# Reshaping a nanobody against a polymerase beta domain

The target was a bacterial protein region classed as a DNA polymerase beta domain. Its site combined a helical face, bearing hydrophobic and acidic side chains, with neighbouring strands and loops.

Target sequence: MLTQEQILSLLRRNKAYLCHEYGVKTIGIFGSYAKGCATEESDVDVLVEFERPIGFRFVEFAEYLEKLLGRHVDVLTPAGVQGIRMAAVAMDIAGSVVCV

Starting nanobody: QVQLVESGGGSVQAGGSLRLSCAASGNTSRISYAGWFRQAPGKEREGVAALFKVSGEGYYADSVKGRFTVSLDNAKNTVYLQMNSLKPEDTALYYCAAKLKTPKITPDQGVMFDYWGQGTQVTVSA

Folding the sequences together gives this model.
């Protein structure tokens, strides 16, 4: 099973590339991996902020992260978090982020 | 198993509008994100718009930003592409695609979308 430490290590090692290629400003994880309660079935939840909107390349970015981590990845931006209709979910995300 | 069926294509003059629909059936609760691609004759297939279900956010190719809007009707399991201010350059076969949540991704999968529709033709005349 992929661990929180392994996820953070992979993201840290690739942060320079993500910044250069996709304009990543900040990146972190949230959800079960950030809380330490992930199972073998858990997705990796990633919160990312870009220097500028990257348009459709967001799909390419999500694909890159899934290949990097070997797991399905849910990718959110701050704007995406604000669009979540359930306030409890949005607050839980904000409270659990572990940045790289 | 997911089936995707596109509709709403047709012919329109430049400046016109069309709305494409992508009705999803089968095990749709596992769809993570869905998108629209297009392919013109003699060109490679290109991404147009994608919608991520967790946030409801849409992401767009530069060539369509501001003119096209992707949206979802959860009750109908239908993804829409509203296309405004159409140009002859938008003429293409438009495909709907969906990505399911999966436990693992193999190295040989170069495309993040697991299911594809058969396509619907959009023709924009000058």
């Amino acid at each position: 099973m992929l661990t929180q430490e392994q996820i953070l290590s992979l993201l840290r090692r690739n942060k320079a590339y993500l910044c250069h290629e996709y304009g990543v400003k900040t990146i972190g994880i949230f959800g079960s991996y950030a809380k330490g309660c992930a199972t073998e079935e858990s997705d990796v939840d990633v919160l990312v902020e870009f220097e500028r909107p990257i348009g459709f390349r967001f799909v390419e970015f999500a694909e890159y992260l899934e290949k990097l981590l070997g797991r399905h990845v849910d990718v959110l931006t701050p704007a995406g978090v604000q669009g979540i209709r359930m306030a409890a979910v949005a607050m839980d995300i904000a409270g659990s982020v572990v940045c790289v | 198993q997911v089936q995707l069926v596109e509709s709403g294509g047709g012919s329109v003059q430049a400046g016109g509008s069309l709305r494409l629909s992508c009705a999803a059936s089968g095990n749709t609760s596992r769809i993570s994100y869905a998108g629209w691609f297009r392919q013109a004759p003699g060109k490679e297939r290109e991404g147009v718009a994608a919608l991520f279900k967790v946030s409801g956010e849409g992401y767009y190719a530069d060539s369509v930003k501001g003119r096209f809007t992707v949206s979802l009707d959860n009750a109908k399991n239908t993804v829409y592409l509203q296309m405004n201010s159409l140009k002859p350059e938008d003429t293409a076969l438009y495909y709907c695609a969906a990505k399911l949540k999966t436990p693992k991704i193999t190295p040989d999968q170069g495309v993040m979308f697991d299911y594809w529709g058969q396509g619907t033709q959009v023709t924009v005349s000058a």

Every structure and outcome here was computed, and none was measured. Numbering runs sequentially along each chain, without an antibody scheme.

Initially, the binder's framework and CDR2 covered target Phe56 and Phe58, while CDR3 lysines paired with target Asp43 and Glu66. Each candidate added script-chosen binder mutations to the current lead, the best design so far.

## Candidate 1

The binder received phenylalanine in place of Tyr33, isoleucine in place of Ser55, leucine in place of Tyr59 and serine in place of Gly110. Ser55 had rested on target Gly80 and Tyr59 on Phe58; the others only grazed the helix. Predicted affinity fell sharply, and no reliable pose emerged to explain why.

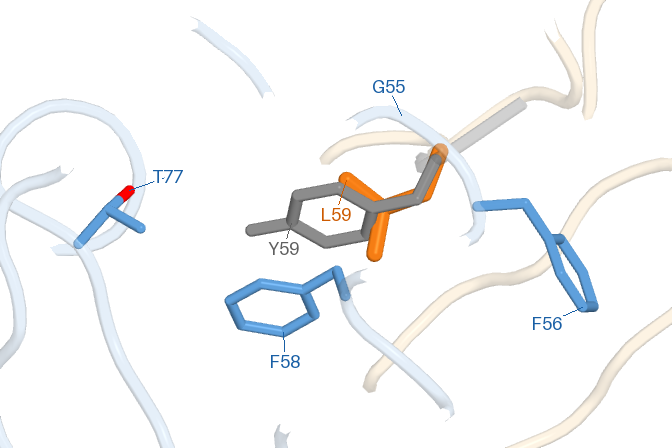
Leucine (orange) in place of Tyr59 (gray), overlaid on the earlier pose beside target Phe56 and Phe58 (blue). In every panel, a dashed line is a polar contact in that particular model; a bond that most other predictions lack is treated as absent in the text.

## Candidate 2

Next came tyrosine in place of Val54, isoleucine in place of Pro103, leucine in place of Ile105 and proline in place of Phe113. Val54 had touched target Leu76, Phe113 had touched Val59, and the others brushed the target's Arg71 loop. The predicted effect was strongly negative. The binder could not be placed confidently, leaving the cause open.

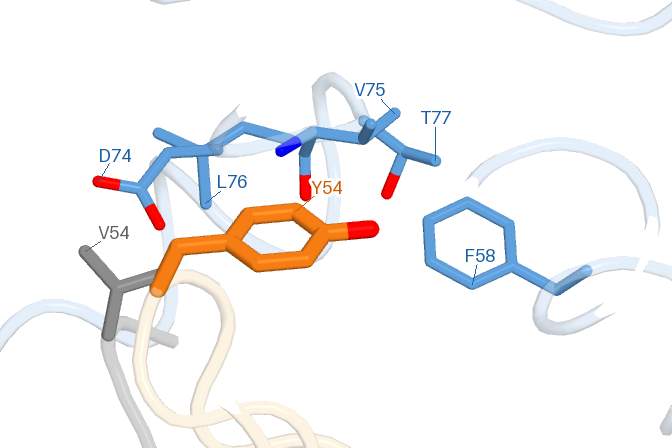
Tyrosine in place of Val54, overlaid on the earlier pose near target Asp74 and Leu76.

## Candidate 3

Tyrosine in place of Val54 was tried alone, at the CDR2 contact with target Leu76. Predicted affinity fell. The ring still lay against Leu76, so the contacts did not explain the loss.

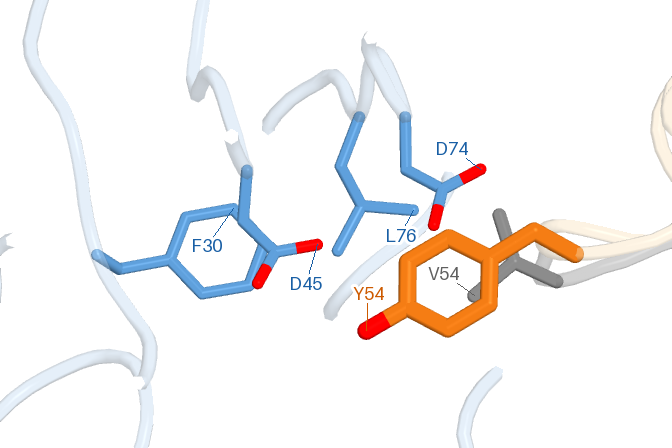
Tyrosine in place of Val54, with target Asp45, Asp74 and Leu76.

## Candidate 4

Serine in place of Gly110 changed a CDR3 residue that had skimmed target Lys67. The mutation was predicted to boost binding, and this became the current lead. Serine settled against Lys67, and binder Met112 gained contact with target Glu60, suggesting a snugger fit along the helix.

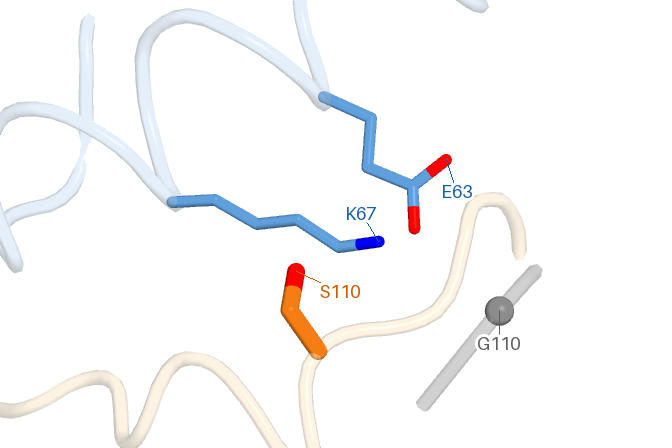
Serine in place of Gly110 near target Glu63 and Lys67, with the old binder overlaid on the new pose.

## Candidate 5

This candidate combined tyrosine in place of Val54, histidine in place of Pro103 and valine in place of Ile105. Val54 had met target Leu76, Pro103 had grazed Arg71, and Ile105 had covered Glu66 and Gly70 through His72. Predicted affinity dropped steeply. Histidine hydrogen-bonded to the target's Glu41 backbone, but tyrosine found no stable contact and valine lost target Gly70. Those losses may have outweighed the new bond.

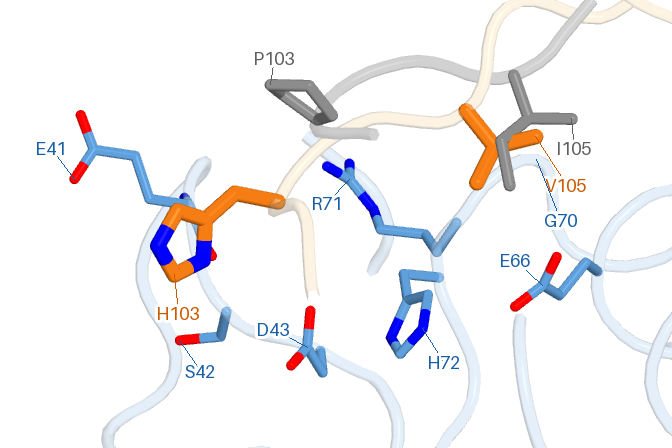
Valine in place of Ile105 and histidine in place of Pro103, with target Glu41, Glu66 and Arg71.

## Candidate 6

The mutations were arginine in place of Tyr33, tyrosine in place of Val54, histidine in place of Pro103 and leucine in place of Met112. On the target, Tyr33 had touched Val59, Val54 had met Leu76, Pro103 had grazed Arg71, and Met112 had contacted Val59, Glu60 and Glu63. Predicted affinity rose, and all four entered the current lead.

Arg33, in CDR1, kept the Val59 contact and formed salt bridges with target Glu63 and Glu66, although binder Lys99 lost its Glu66 bridge. Tyr54 covered target Asp74 and Leu76, His103 bonded to the Glu41 backbone, and Leu112 lay against Val59 and Glu63. Positive charge plausibly suited the acidic helix, but no mutation could take sole credit.

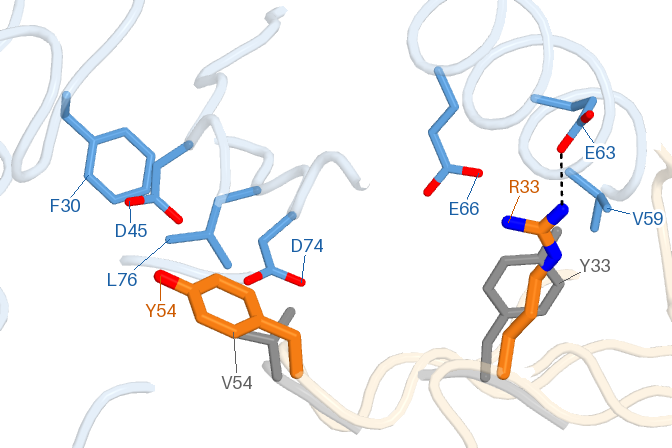
Tyrosine in place of Val54 and arginine in place of Tyr33, with target Glu63, Glu66 and Leu76.

## Candidate 7

The binder took glutamate in place of Ser32, aspartate in place of Tyr59, glutamate in place of Ser110 and tyrosine in place of Leu112. Ser32 had brushed target His72, Tyr59 had covered Phe58, and the other two had contacted Glu63. The set was predicted to diminish binding greatly. No dependable pose resulted, though the acidic site may have repelled the added carboxylates.

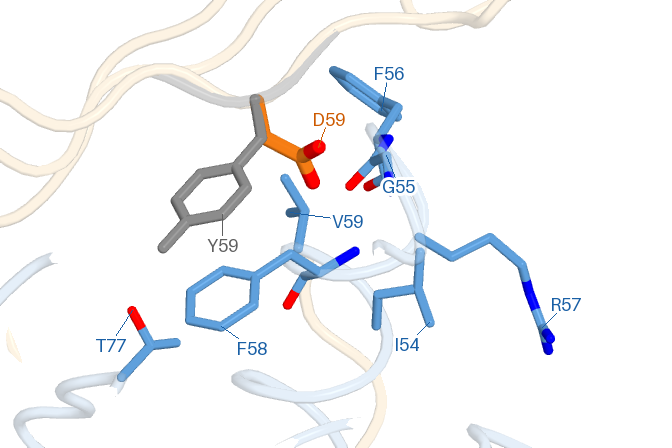
Aspartate in place of Tyr59, overlaid on the earlier pose near target Phe56 and Phe58.

## Candidate 8

Isoleucine in place of Lys104 altered a CDR3 residue that scarcely reached target Gly70. The predicted effect was neutral, and the current lead stayed. Isoleucine leaned on target Arg71, and binder His103 gained a backbone bond to His72. Perhaps offsetting this, binder Arg33 lost its Glu66 bridge and Glu57 its bond to target Gly80.

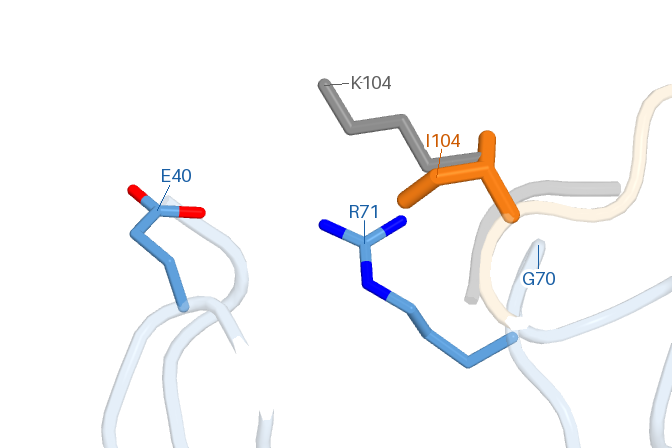
Isoleucine in place of Lys104, with target Glu40, Gly70 and Arg71.

## Candidate 9

This one carried serine in place of Tyr54, arginine in place of Tyr59, alanine in place of Ser110 and glutamate in place of Leu112. The tyrosines had covered target Asp74, Leu76 and Phe58; Ser110 had hydrogen-bonded to Glu63, and Leu112 had touched Val59 and Glu63. Predicted affinity plunged. Ser54 bonded to target Asp74 but left Leu76, alanine lacked the hydroxyl for Glu63, and Glu112 sat against that same acid. Each could have contributed.

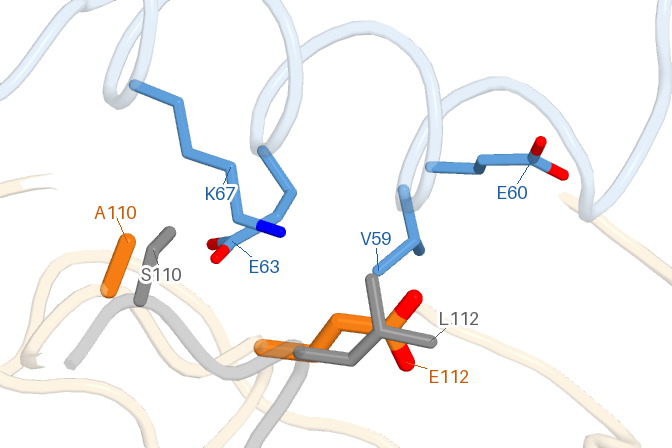
Glutamate in place of Leu112 and alanine in place of Ser110, with target Val59, Glu63 and Lys67.

## Candidate 10

Isoleucine in place of Phe52 accompanied alanine in place of Tyr59, glutamine in place of Ile105 and arginine in place of Ser110. Both aromatics had touched target Phe58, while Ile105 had met the Gly70 loop and Ser110 had bonded to Glu63. The predicted effect was severely negative. Without a trustworthy pose, lost hydrophobic packing was only a possible explanation.

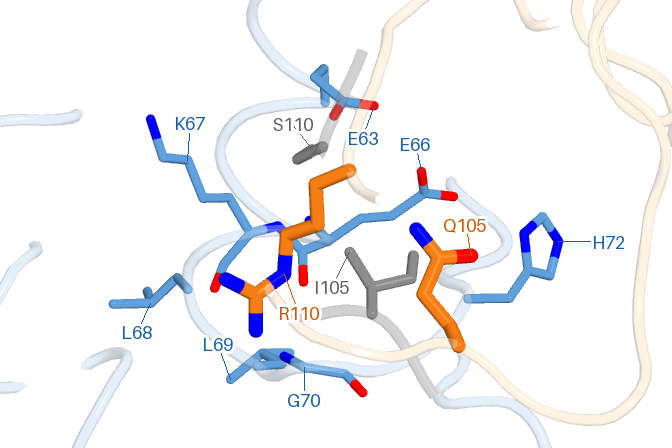
Glutamine in place of Ile105 and arginine in place of Ser110, overlaid on the earlier pose near target Glu63, Lys67 and Gly70.

## Candidate 11

Here the mutations were tyrosine in place of Ala34, valine in place of Tyr54 and valine in place of Ile105. Ala34 had no lasting contact; Tyr54 had touched target Asp74 and Leu76, and Ile105 had met Glu66, Gly70 and Arg71. Predicted affinity held about level, and nothing was kept. Both valines preserved those contacts and Tyr34 stayed off the target, which probably explained the tolerance.

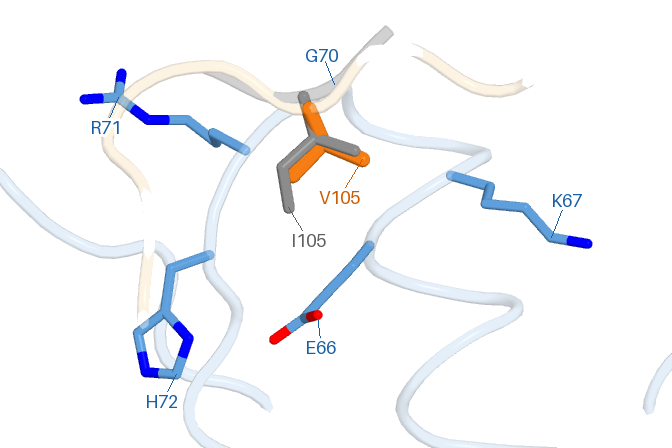
Valine in place of Ile105, with target Glu66, Gly70 and Arg71.

## Candidate 12

Serine in place of Glu57 came with aspartate in place of Ser110, leucine in place of Val111 and tyrosine in place of Phe113. Glu57 had bonded to target Gly80, Ser110 and the Val111 backbone to Glu63, and Phe113 had touched Val59. Together they were predicted to diminish binding substantially. Those hydrogen bonds vanished, and packing around target Val59 loosened. Asp110 made no stable contact, possibly repelled by Glu63.

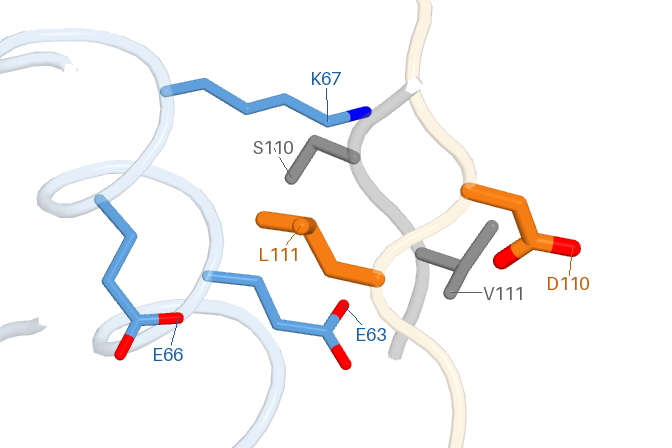
Leucine in place of Val111 and aspartate in place of Ser110, with target Glu63, Glu66 and Lys67.

## Candidate 13

CDR3 received arginine in place of Thr102, isoleucine in place of Lys104 and valine in place of Ile105. Thr102 and Ile105 had made backbone bonds to target His72 and Gly70 respectively, and Lys104 had grazed Gly70. The predicted effect was positive, making this the current lead.

Both bonds survived, Ile104 met target Arg71, and binder His103 added a backbone bond to His72. Binder Lys99 bridged to target Glu63 and Glu66, while Arg33 released Glu66. Arg102's charge may have suited the acidic target, but it was never tested alone.

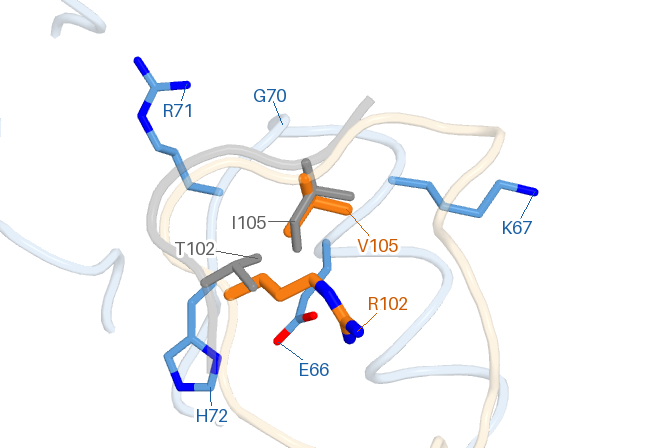
Valine in place of Ile105 and arginine in place of Thr102, with target Gly70, Arg71 and His72.

## Candidate 14

The binder took valine in place of Phe52, asparagine in place of Val111 and valine in place of Phe113. Phe52 had spanned target Phe58, Val59 and Ala62, Val111 had bonded to Glu63, and Phe113 had touched Val59. Predicted affinity fell. Asparagine kept the backbone bond, but Val52 reached only Phe58 and Val113 lost contact, suggesting that valines were too short for this patch.

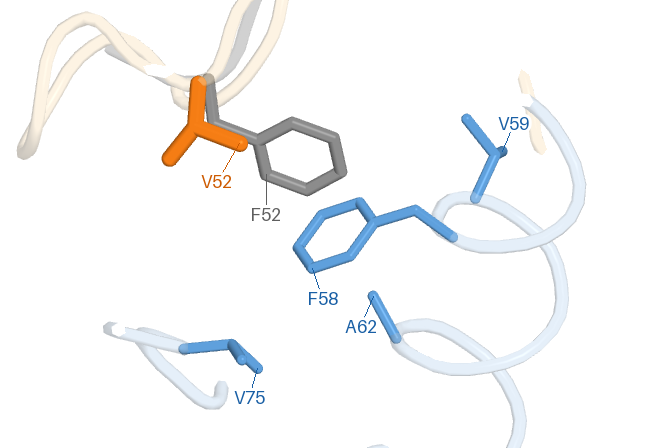
Valine in place of Phe52, with target Phe58, Val59 and Ala62.

## Candidate 15

Next were glutamate in place of Tyr54, glutamine in place of Tyr59, isoleucine in place of Val105 and isoleucine in place of Leu112. Tyr54 had bonded to target Asp45 and covered Asp74 and Leu76; the others had met Phe58, the Gly70 loop and the helix around Val59, respectively. The predicted effect was heavily negative. Glu54 lay near target Asp43 and Asp74, the pose shifted, and binder Arg33 lost its helix contacts. Charge repulsion was a plausible contributor.

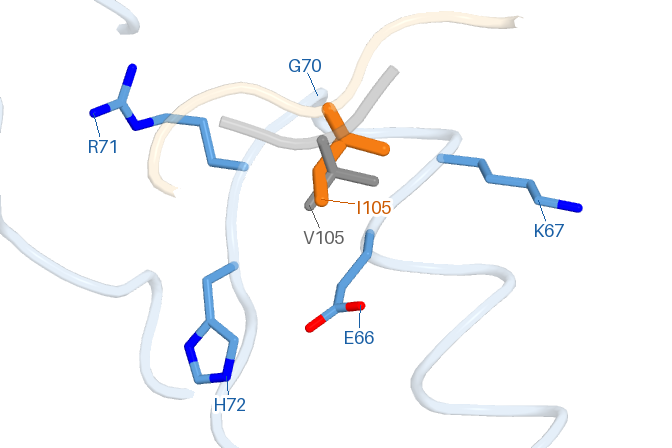
Isoleucine in place of Val105, with target Glu66, Gly70 and Arg71.

## Candidate 16

Serine in place of Arg33 changed the residue that lay against target Val59 and paired with Glu63. Predicted affinity fell sharply. Serine held no persistent contact, so this single mutation suggested that arginine's reach, charge or both mattered.

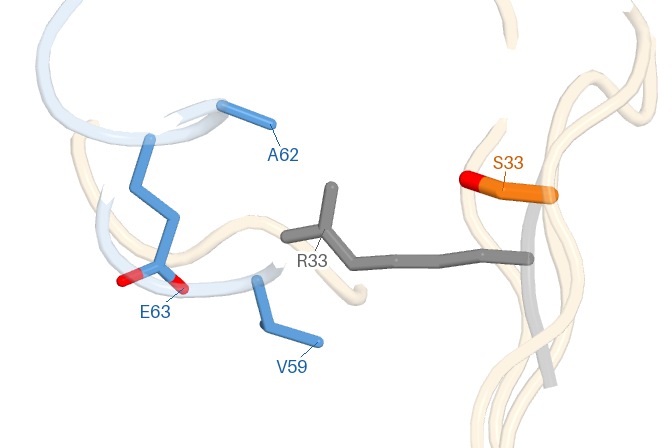
Serine in place of Arg33, with target Val59, Ala62 and Glu63.

## Candidate 17

This candidate had proline in place of Tyr54, aspartate in place of Glu57, asparagine in place of Ile104 and serine in place of Leu112. Their target partners had included Leu76, Gly80, Arg71 and Val59, respectively. The combination was predicted to diminish binding greatly. Asn104 and Ser112 hydrogen-bonded to target Arg71 and Glu63, but Pro54 disengaged, and binder positions 33 and 112 both left Val59. The new bonds apparently could not replace the lost packing.

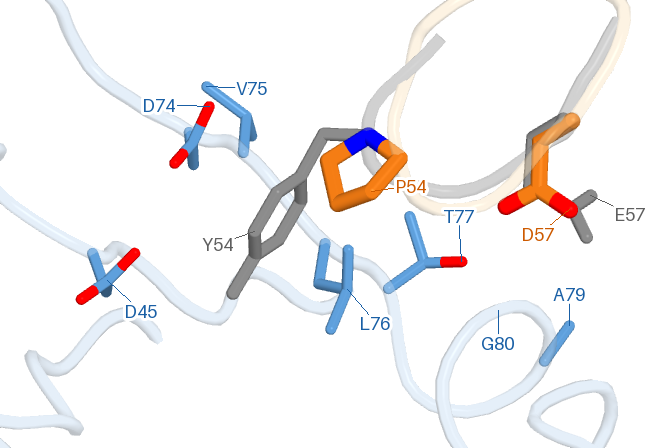
Proline in place of Tyr54 and aspartate in place of Glu57, with target Asp74, Leu76 and Gly80.

## What the predictions favored

Candidate 13 was best overall, with predicted binding far above the start. It carried Arg33, Tyr54, Arg102, His103, Ile104, Val105, Ser110 and Leu112.

Final sequence: QVQLVESGGGSVQAGGSLRLSCAASGNTSRISRAGWFRQAPGKEREGVAALFKYSGEGYYADSVKGRFTVSLDNAKNTVYLQMNSLKPEDTALYYCAAKLKRHIVTPDQSVLFDYWGQGTQVTVSA

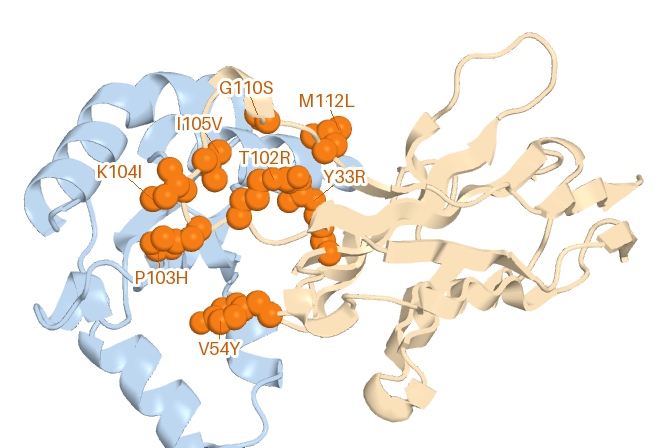
The final complex, with the target pale blue, the binder pale orange and mutated side chains as orange spheres.

The predictions favored hydrophobic cover over target Phe56, Phe58 and Val59, supplied chiefly by binder Phe37, Phe52, Tyr59, Leu112 and Phe113. Beside it, they favored long, positive side chains: binder Arg33 and Lys99 at the helix glutamates, and Lys101 at target Asp43. A small hydroxyl suited binder position 110, near target Glu63 and Lys67.

Binder residues 102 to 105 followed the target's Gly70 to His72 loop through backbone bonds and aliphatic packing, with either valine or isoleucine fitting at 105. Position 54 depended on context: tyrosine lowered predicted affinity alone, yet later appeared about equal to valine.

The predictions disfavored shrinking Arg33. They also went against removing the aromatic cover or adding acids at binder positions 54, 110 and 112, although that evidence came only from combined mutations.